User: The target is a bacterial rhodanese domain-containing protein.

Target sequence: MIGGMKAWHAAGFSTERIGQMSVHELNERKSSLQVLDVRSPGEWKKGHVPGARHVYVPELGKRIGELDRNKQTAVYCGSGYRASIATSILKPQGFKELWNIPGSWEAWKKAKLPVEGADSE

Starting binder sequence: DSEDARRQLEIMAMAISIAPPNLRTIIRMMRESGGDDEEIRRMLKEAREDFRDLLEMYEKIIEEMMQ

Computed backbone of the complex, before any changes:
Amino acid sequence: MIGGMKAWHAAGFSTERIGQMSVHELNERKSSLQVLDVRSPGEWKKGHVPGARHVYVPELGKRIGELDRNKQTAVYCGSGYRASIATSILKPQGFKELWNIPGSWEAWKKAKLPVEGADSE
Amino acid sequence: DSEDARRQLEIMAMAISIAPPNLRTIIRMMRESGGDDEEIRRMLKEAREDFRDLLEMYEKIIEEMMQ
């Protein structure tokens, strides 16, 4: 079976309706986007994308009103699992433009892009 | 507001329903990319904690609606 991941996405978990944005493009555009970090609080405290807003996935339903549905929204997590949940929740809630970040935080760190919020002494 | 609580409940029900199939997909992707067992085991531990938090939040919303 070619592209077994695509078959899974077609079963209702697809990101085909979601744009794909590289970490480099995110770094260039982050100040003009709503950037959503859906990782755990502990992960957030160890560093995140500059200007990102933190909403841990289990809290998304309670906090969705804090987000602007009309802004382009880039969603990332550690490796993609939690971001896929978040985009699946946000899309039917009227978010107009959603972007997935391939590789998420792991790709951001591998590319050595700027980090905000890490402990500094 | 019962309408706001109902919306929150629907959102959380969706999150709960899609979490297990999304986890299965991501684990398969990690194995296809050469991910090792330690990395996958850590992912499963984190996913279990996330799912527990999802269920707890869902229950809180239900309690708020029943008041």

All structures and binding effects here are predicted by computation, not measured in a laboratory.

In the binder's first helix, M29 has no steady target contact, while L54, in its second, rests on target P58. If I introduce M29W and L54T, does predicted binding go down?

Reply: Yes, it drops, and no reliable bound arrangement emerges. The smaller, polar threonine may cover the proline poorly, but the bulky tryptophan could also be responsible.

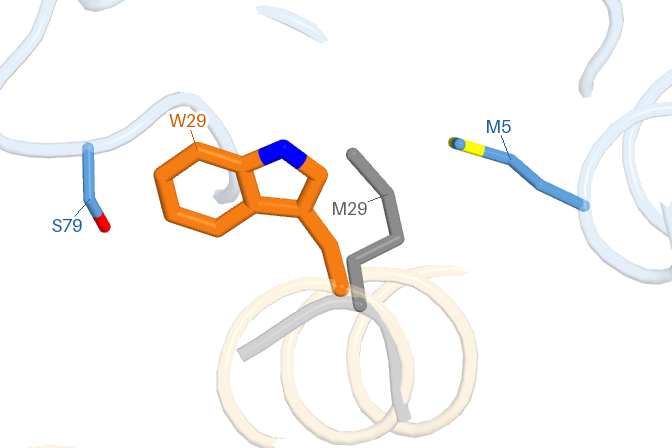
M29W overlaid on the earlier pose near target M5 and S79, with the old side chain gray, the new one orange and target residues blue. Dashes in these pictures mark polar contacts in a single prediction; some don't hold up in repeat predictions, and the text doesn't count them.

User: Binder Q8 lies against target K62, and binder R28 grazes target G4. Is the Q8H, R28D variant an improvement over the starting design?

Reply: No, it's a predicted step backward. Its placement is uncertain, so contacts can't explain the loss.

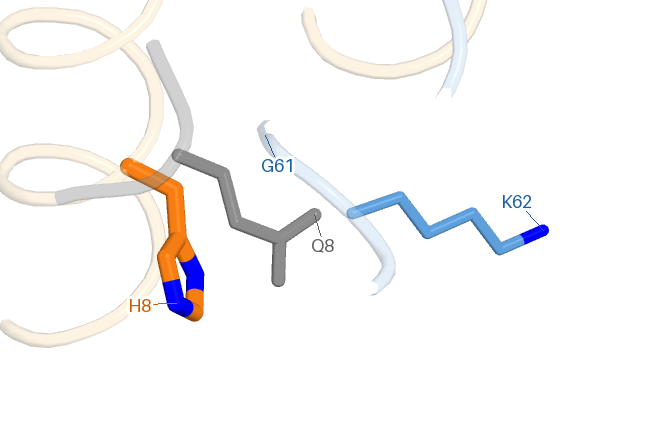
Q8H overlaid on the earlier pose beside target G61 and K62.

User: Binder D50, in the second helix, touches and hydrogen-bonds to target Y56. How would you describe the impact of D50A on binding?

Reply: Strongly positive in the prediction, making this the best design so far. The binder shifts, setting A50 against target R82. Binder A19 now meets target I85, while binder M29 and M30 reach target A11 and W8. A small, uncharged side chain probably lets the helix settle more comfortably, outweighing the lost hydrogen bond.

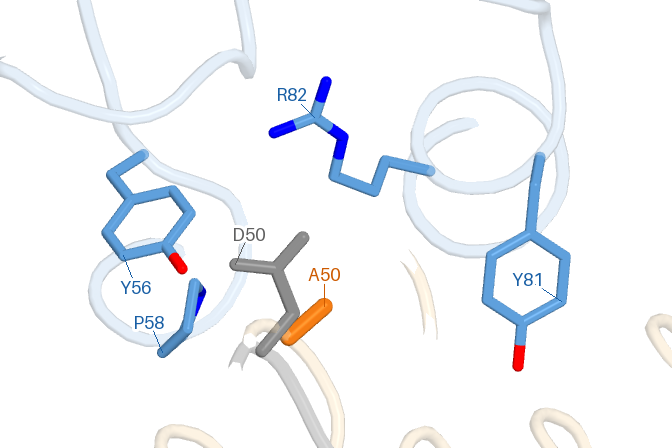
D50A with target Y56, P58, Y81 and R82.

User: With A50 in place, binder M43 leans on target Y81. Does binding survive M43I intact?

Reply: Yes, and it's predicted to improve, so I43 stays. It only brushes target S79, and binder M29 and M30 lose their new contacts. The contacts don't explain this gain.

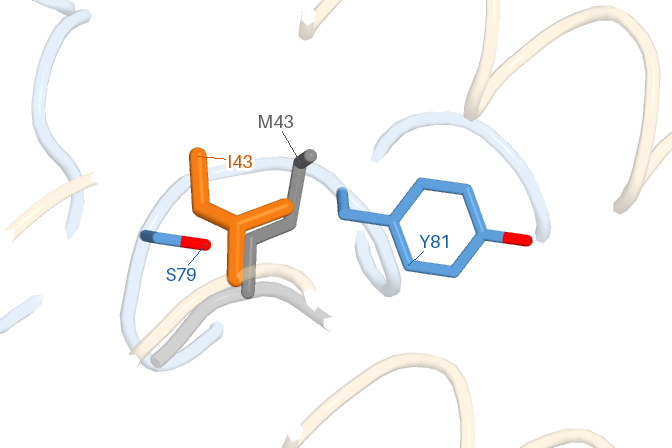
M43I beside target S79 and Y81.

User: Binder M29 again has no steady partner, and L54 still rests on target P58. If I introduce M29E and L54F, does binding go down?

Reply: Yes, the prediction drops sharply. E29 grazes target A11, and F54 spreads over target V57, P58 and I85. Binder M14 gains target I89, but binder A19 loses target I85. The ring may prop the helices out of position, though the added charge could also hurt.

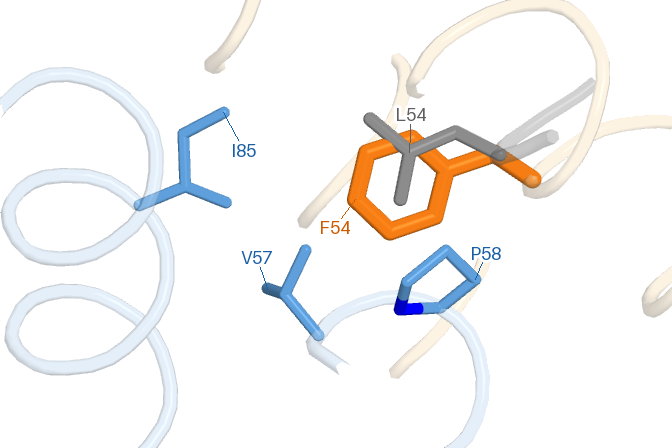
L54F with target V57, P58 and I85.

User: Neither A5 nor M30, in the binder's first helix, holds a steady target contact. Is the A5L, M30F variant an improvement over the best design so far?

Reply: Yes, a predicted improvement, and both swaps carry forward. L5 still has no regular partner and F30 only skims target S79, so the interface offers little explanation and neither swap can claim the credit.

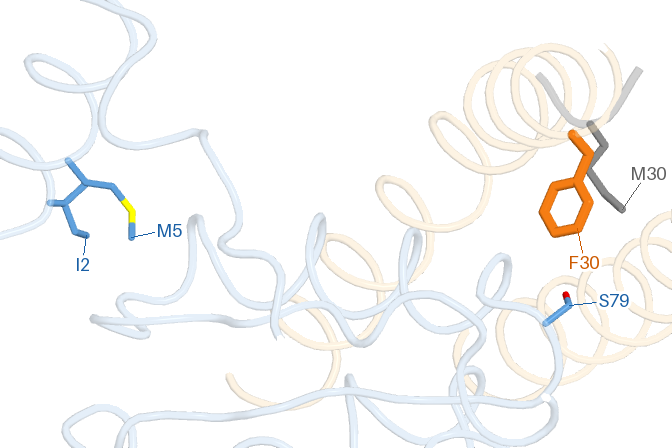
M30F near target I2, M5 and S79.

User: Binder E46 forms a salt bridge with target R82 and a hydrogen bond with target S79, though it sits near the like-charged target E43. Binder A47 touches target Y81. How would you describe the impact of E46Q with A47G?

Reply: Strongly negative, most likely, with no dependable docking predicted. Glutamine lacks the charge for a salt bridge, while glycine removes a methyl group and tends to loosen helices. Either could be costly.

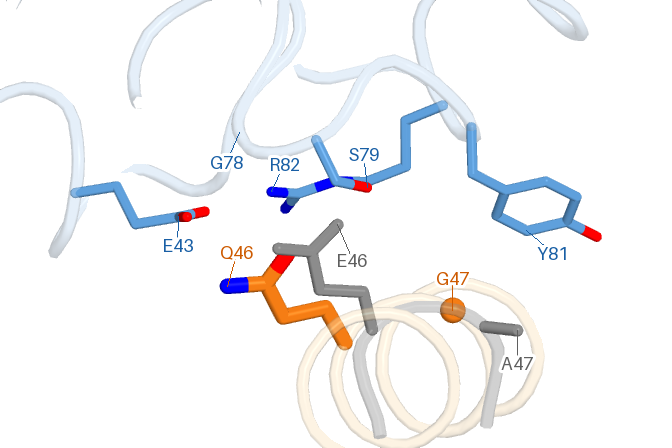
E46Q and A47G overlaid on the earlier pose near target E43, G78, S79, Y81 and R82.

User: Binder F30 skims target S79, and binder E46 pairs with target S79 and R82. Does binding survive F30I and E46V intact?

Reply: No, it's predicted to weaken greatly, again without a trustworthy pose. Valine offers neither charge nor side-chain hydrogen bonds. Both trials that remove E46 fare badly, suggesting its carboxylate is an anchor, although each includes a second swap.

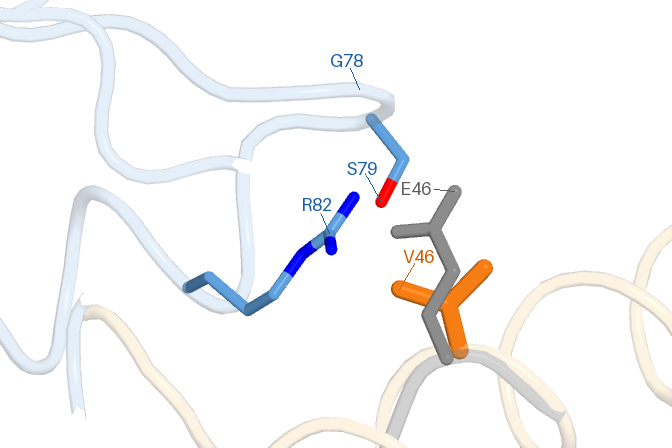
E46V overlaid on the earlier pose near target G78, S79 and R82.

User: In the binder's first helix, I11 contacts target G61, I89 and Q93, and N22 hydrogen-bonds to target S84, including its backbone. If I introduce I11M and N22K, does binding go down?

Reply: No, the prediction goes up, and both swaps join the best design so far. M11 keeps those partners and adds target L60 and I64. K22 lies along target S84 and I85 and hydrogen-bonds to target S88, which binder I18 stops touching. Binder R7 gains target Q93 and a hydrogen bond to the target G61 backbone. Flexible methionine plausibly fills the hydrophobic patch better, but this trial can't separate the swaps.

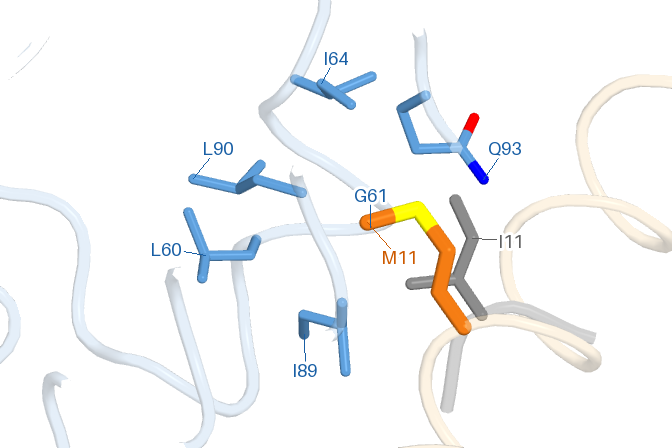
I11M among target L60, G61, I64, I89, L90 and Q93.

User: Binder A15 sits against target I89, and binder R42 against target E106. Is the A15M, R42S variant an improvement over the best design so far?

Reply: No, it's a large predicted step backward. M15 touches target L60, I85 and I89, but S42 has no lasting contact. Binder R7, Q8 and M11 lose target Q93, G61 and I64, respectively. Methionine may wedge the first helix away, and losing a positive charge beside the target's glutamate may also matter.

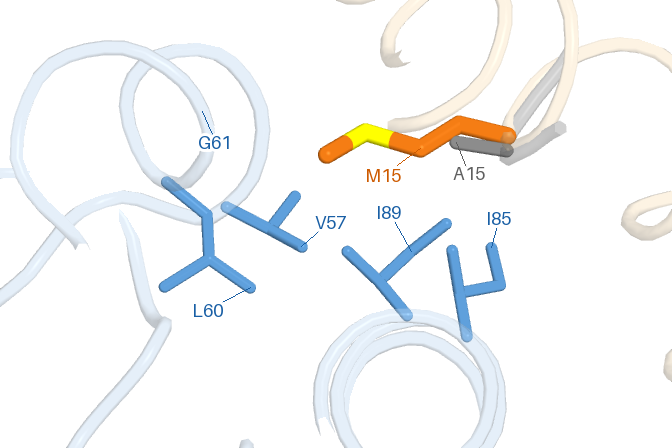
A15M with target V57, L60, G61, I85 and I89.

User: Binder A50 nestles against target R82. How would you describe the impact of A50R?

Reply: Very negative, most likely: the model finds no convincing placement. Arginine brings bulk and positive charge next to another arginine. Since alanine also outperforms aspartate, this site appears to favor a small, neutral residue.

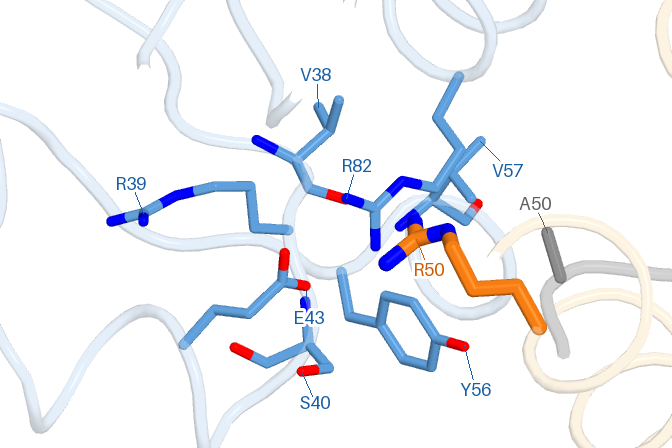
A50R overlaid on the earlier pose near target V38, R39, S40, E43, Y56, V57 and R82.

User: Binder Q8 lies against target G61 and K62. Does binding survive Q8R intact?

Reply: Yes, it's predicted to be about the same, so Q8 stays. Arginine touches the same residues, suggesting that either long, flexible side chain can cover this spot.

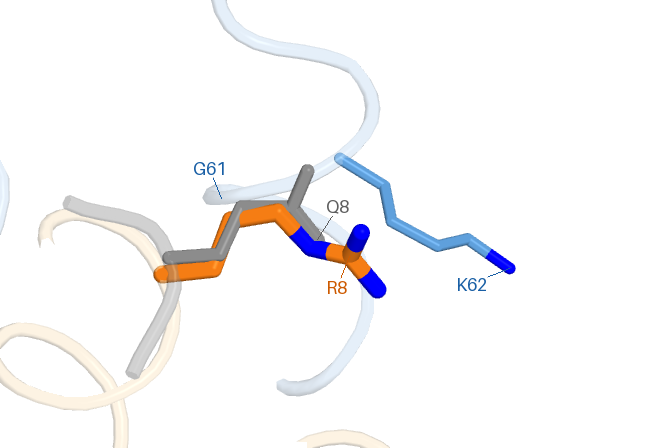
Q8R beside target G61 and K62.

User: Binder K22 runs along target S84 and I85 and hydrogen-bonds to target S88. If I introduce K22T, does binding go down?

Reply: No, the prediction holds steady, and K22 is retained. Threonine trades those contacts for target Y81. The lysine's hydrogen bond therefore seems dispensable, hinting, without proving, that M11 drives the earlier paired gain.

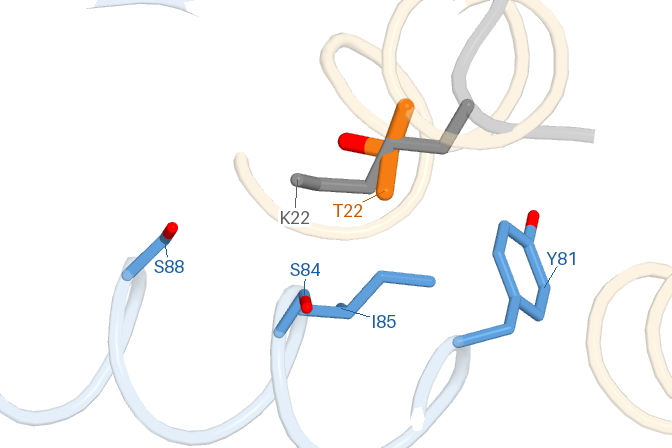
K22T with target Y81, S84, I85 and S88.

User: Binder A15 touches target I89, and the backbone of binder A19 hydrogen-bonds to target Y81. Is the A15M, A19G variant an improvement over the best design so far?

Reply: No, it's a major predicted setback, with no well-defined complex. Methionine may crowd the interface, while glycine could destabilize the stretch of helix that presents the backbone hydrogen bond.

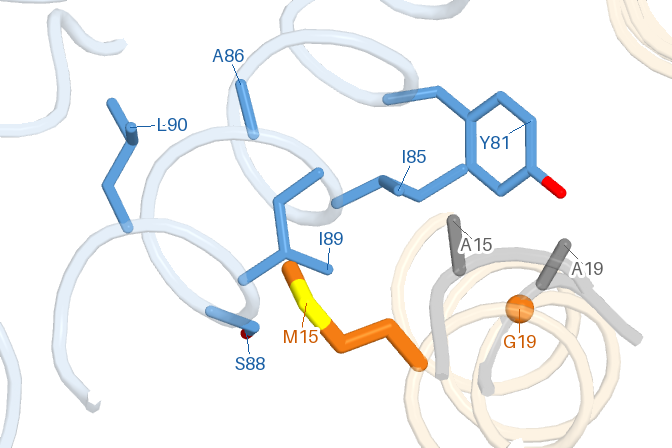
A15M and A19G overlaid on the earlier pose near target Y81, I85, A86, S88, I89 and L90.

User: Binder M57, in the second helix, rests on target P58, and binder A15 on target I89. How would you describe the impact of A15M with M57T?

Reply: Negative, according to the prediction. T57 keeps target P58, M15 touches target V57, I85 and I89, and binder I18 gains target I89. However, binder R7, M11 and M14 lose target Q93, I89 and P92, respectively. Every variant with M15 loses ground, consistent with crowding, though that swap never appears alone.

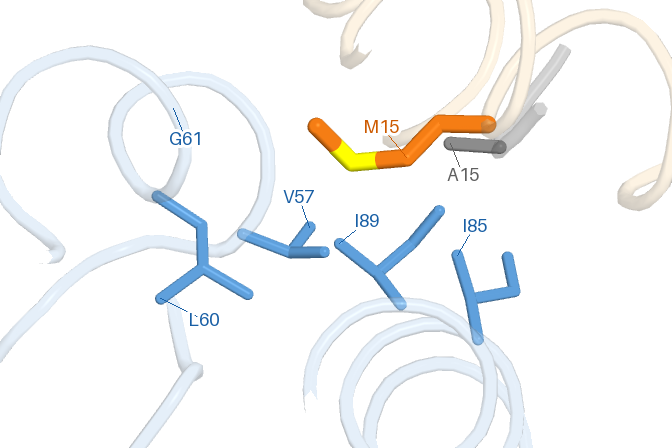
A15M among target V57, L60, G61, I85 and I89.

User: Binder L23 leans on target Y81, while binder E39 has no steady partner. Does binding survive L23I and E39I intact?

Reply: No, it's predicted to weaken. I23 still meets target Y81 and I39 remains unengaged, but binder E46 loses its hydrogen bond to the target S79 backbone. Isoleucine branches close to the backbone, so either swap might nudge the helices and disturb that bond.

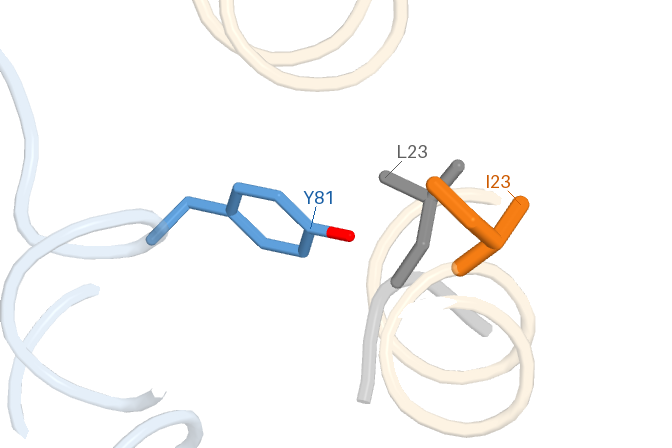
L23I beside target Y81, with the old binder overlaid on the new pose.

User: Which design is best overall, and what does this target want from a binder?

Reply: The best carries A5L, I11M, N22K, M30F, M43I and D50A. Its predicted binding is far better than the starting design's, with a confidently modelled interface.

Final sequence: DSEDLRRQLEMMAMAISIAPPKLRTIIRMFRESGGDDEEIRRILKEAREAFRDLLEMYEKIIEEMMQ

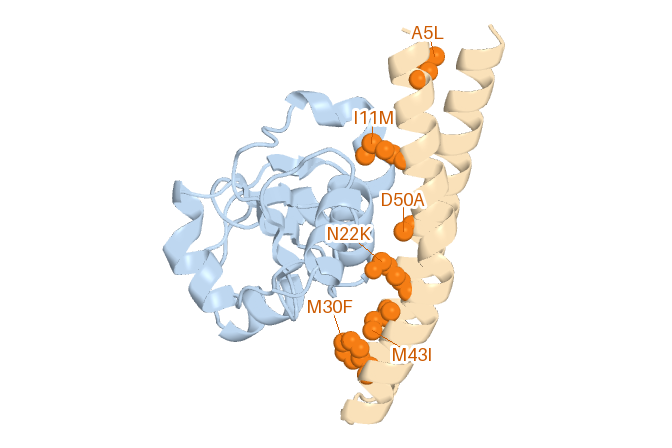
The final complex, with the target pale blue, the binder pale orange and side chains that differ from the start as orange spheres.

The predictions favor hydrophobic coverage of three target areas. Binder M11, M14, A15 and I18 cover the patch around target L60, I64, I85 and I89. Binder L23, I26 and A47 surround target Y81, and binder M12, L54 and M57 rest on target P58. Polar contacts complete the interface, with binder E46 engaging target S79 and R82, binder D53 bonding to target Y56, and binder R7 to the target G61 backbone.

The clearest predicted preference is for small, neutral alanine at binder position 50, over aspartate or arginine. Isoleucine also beats methionine at 43, for unclear reasons. Position 8 accepts glutamine or arginine, and 22 accepts lysine or threonine.

Paired swaps more tentatively favor methionine at 11, glutamate at 46 and leucine at 54. They argue against bulk at 15, glycine at 19 or 47, and enlarging a side chain merely to touch more of the target.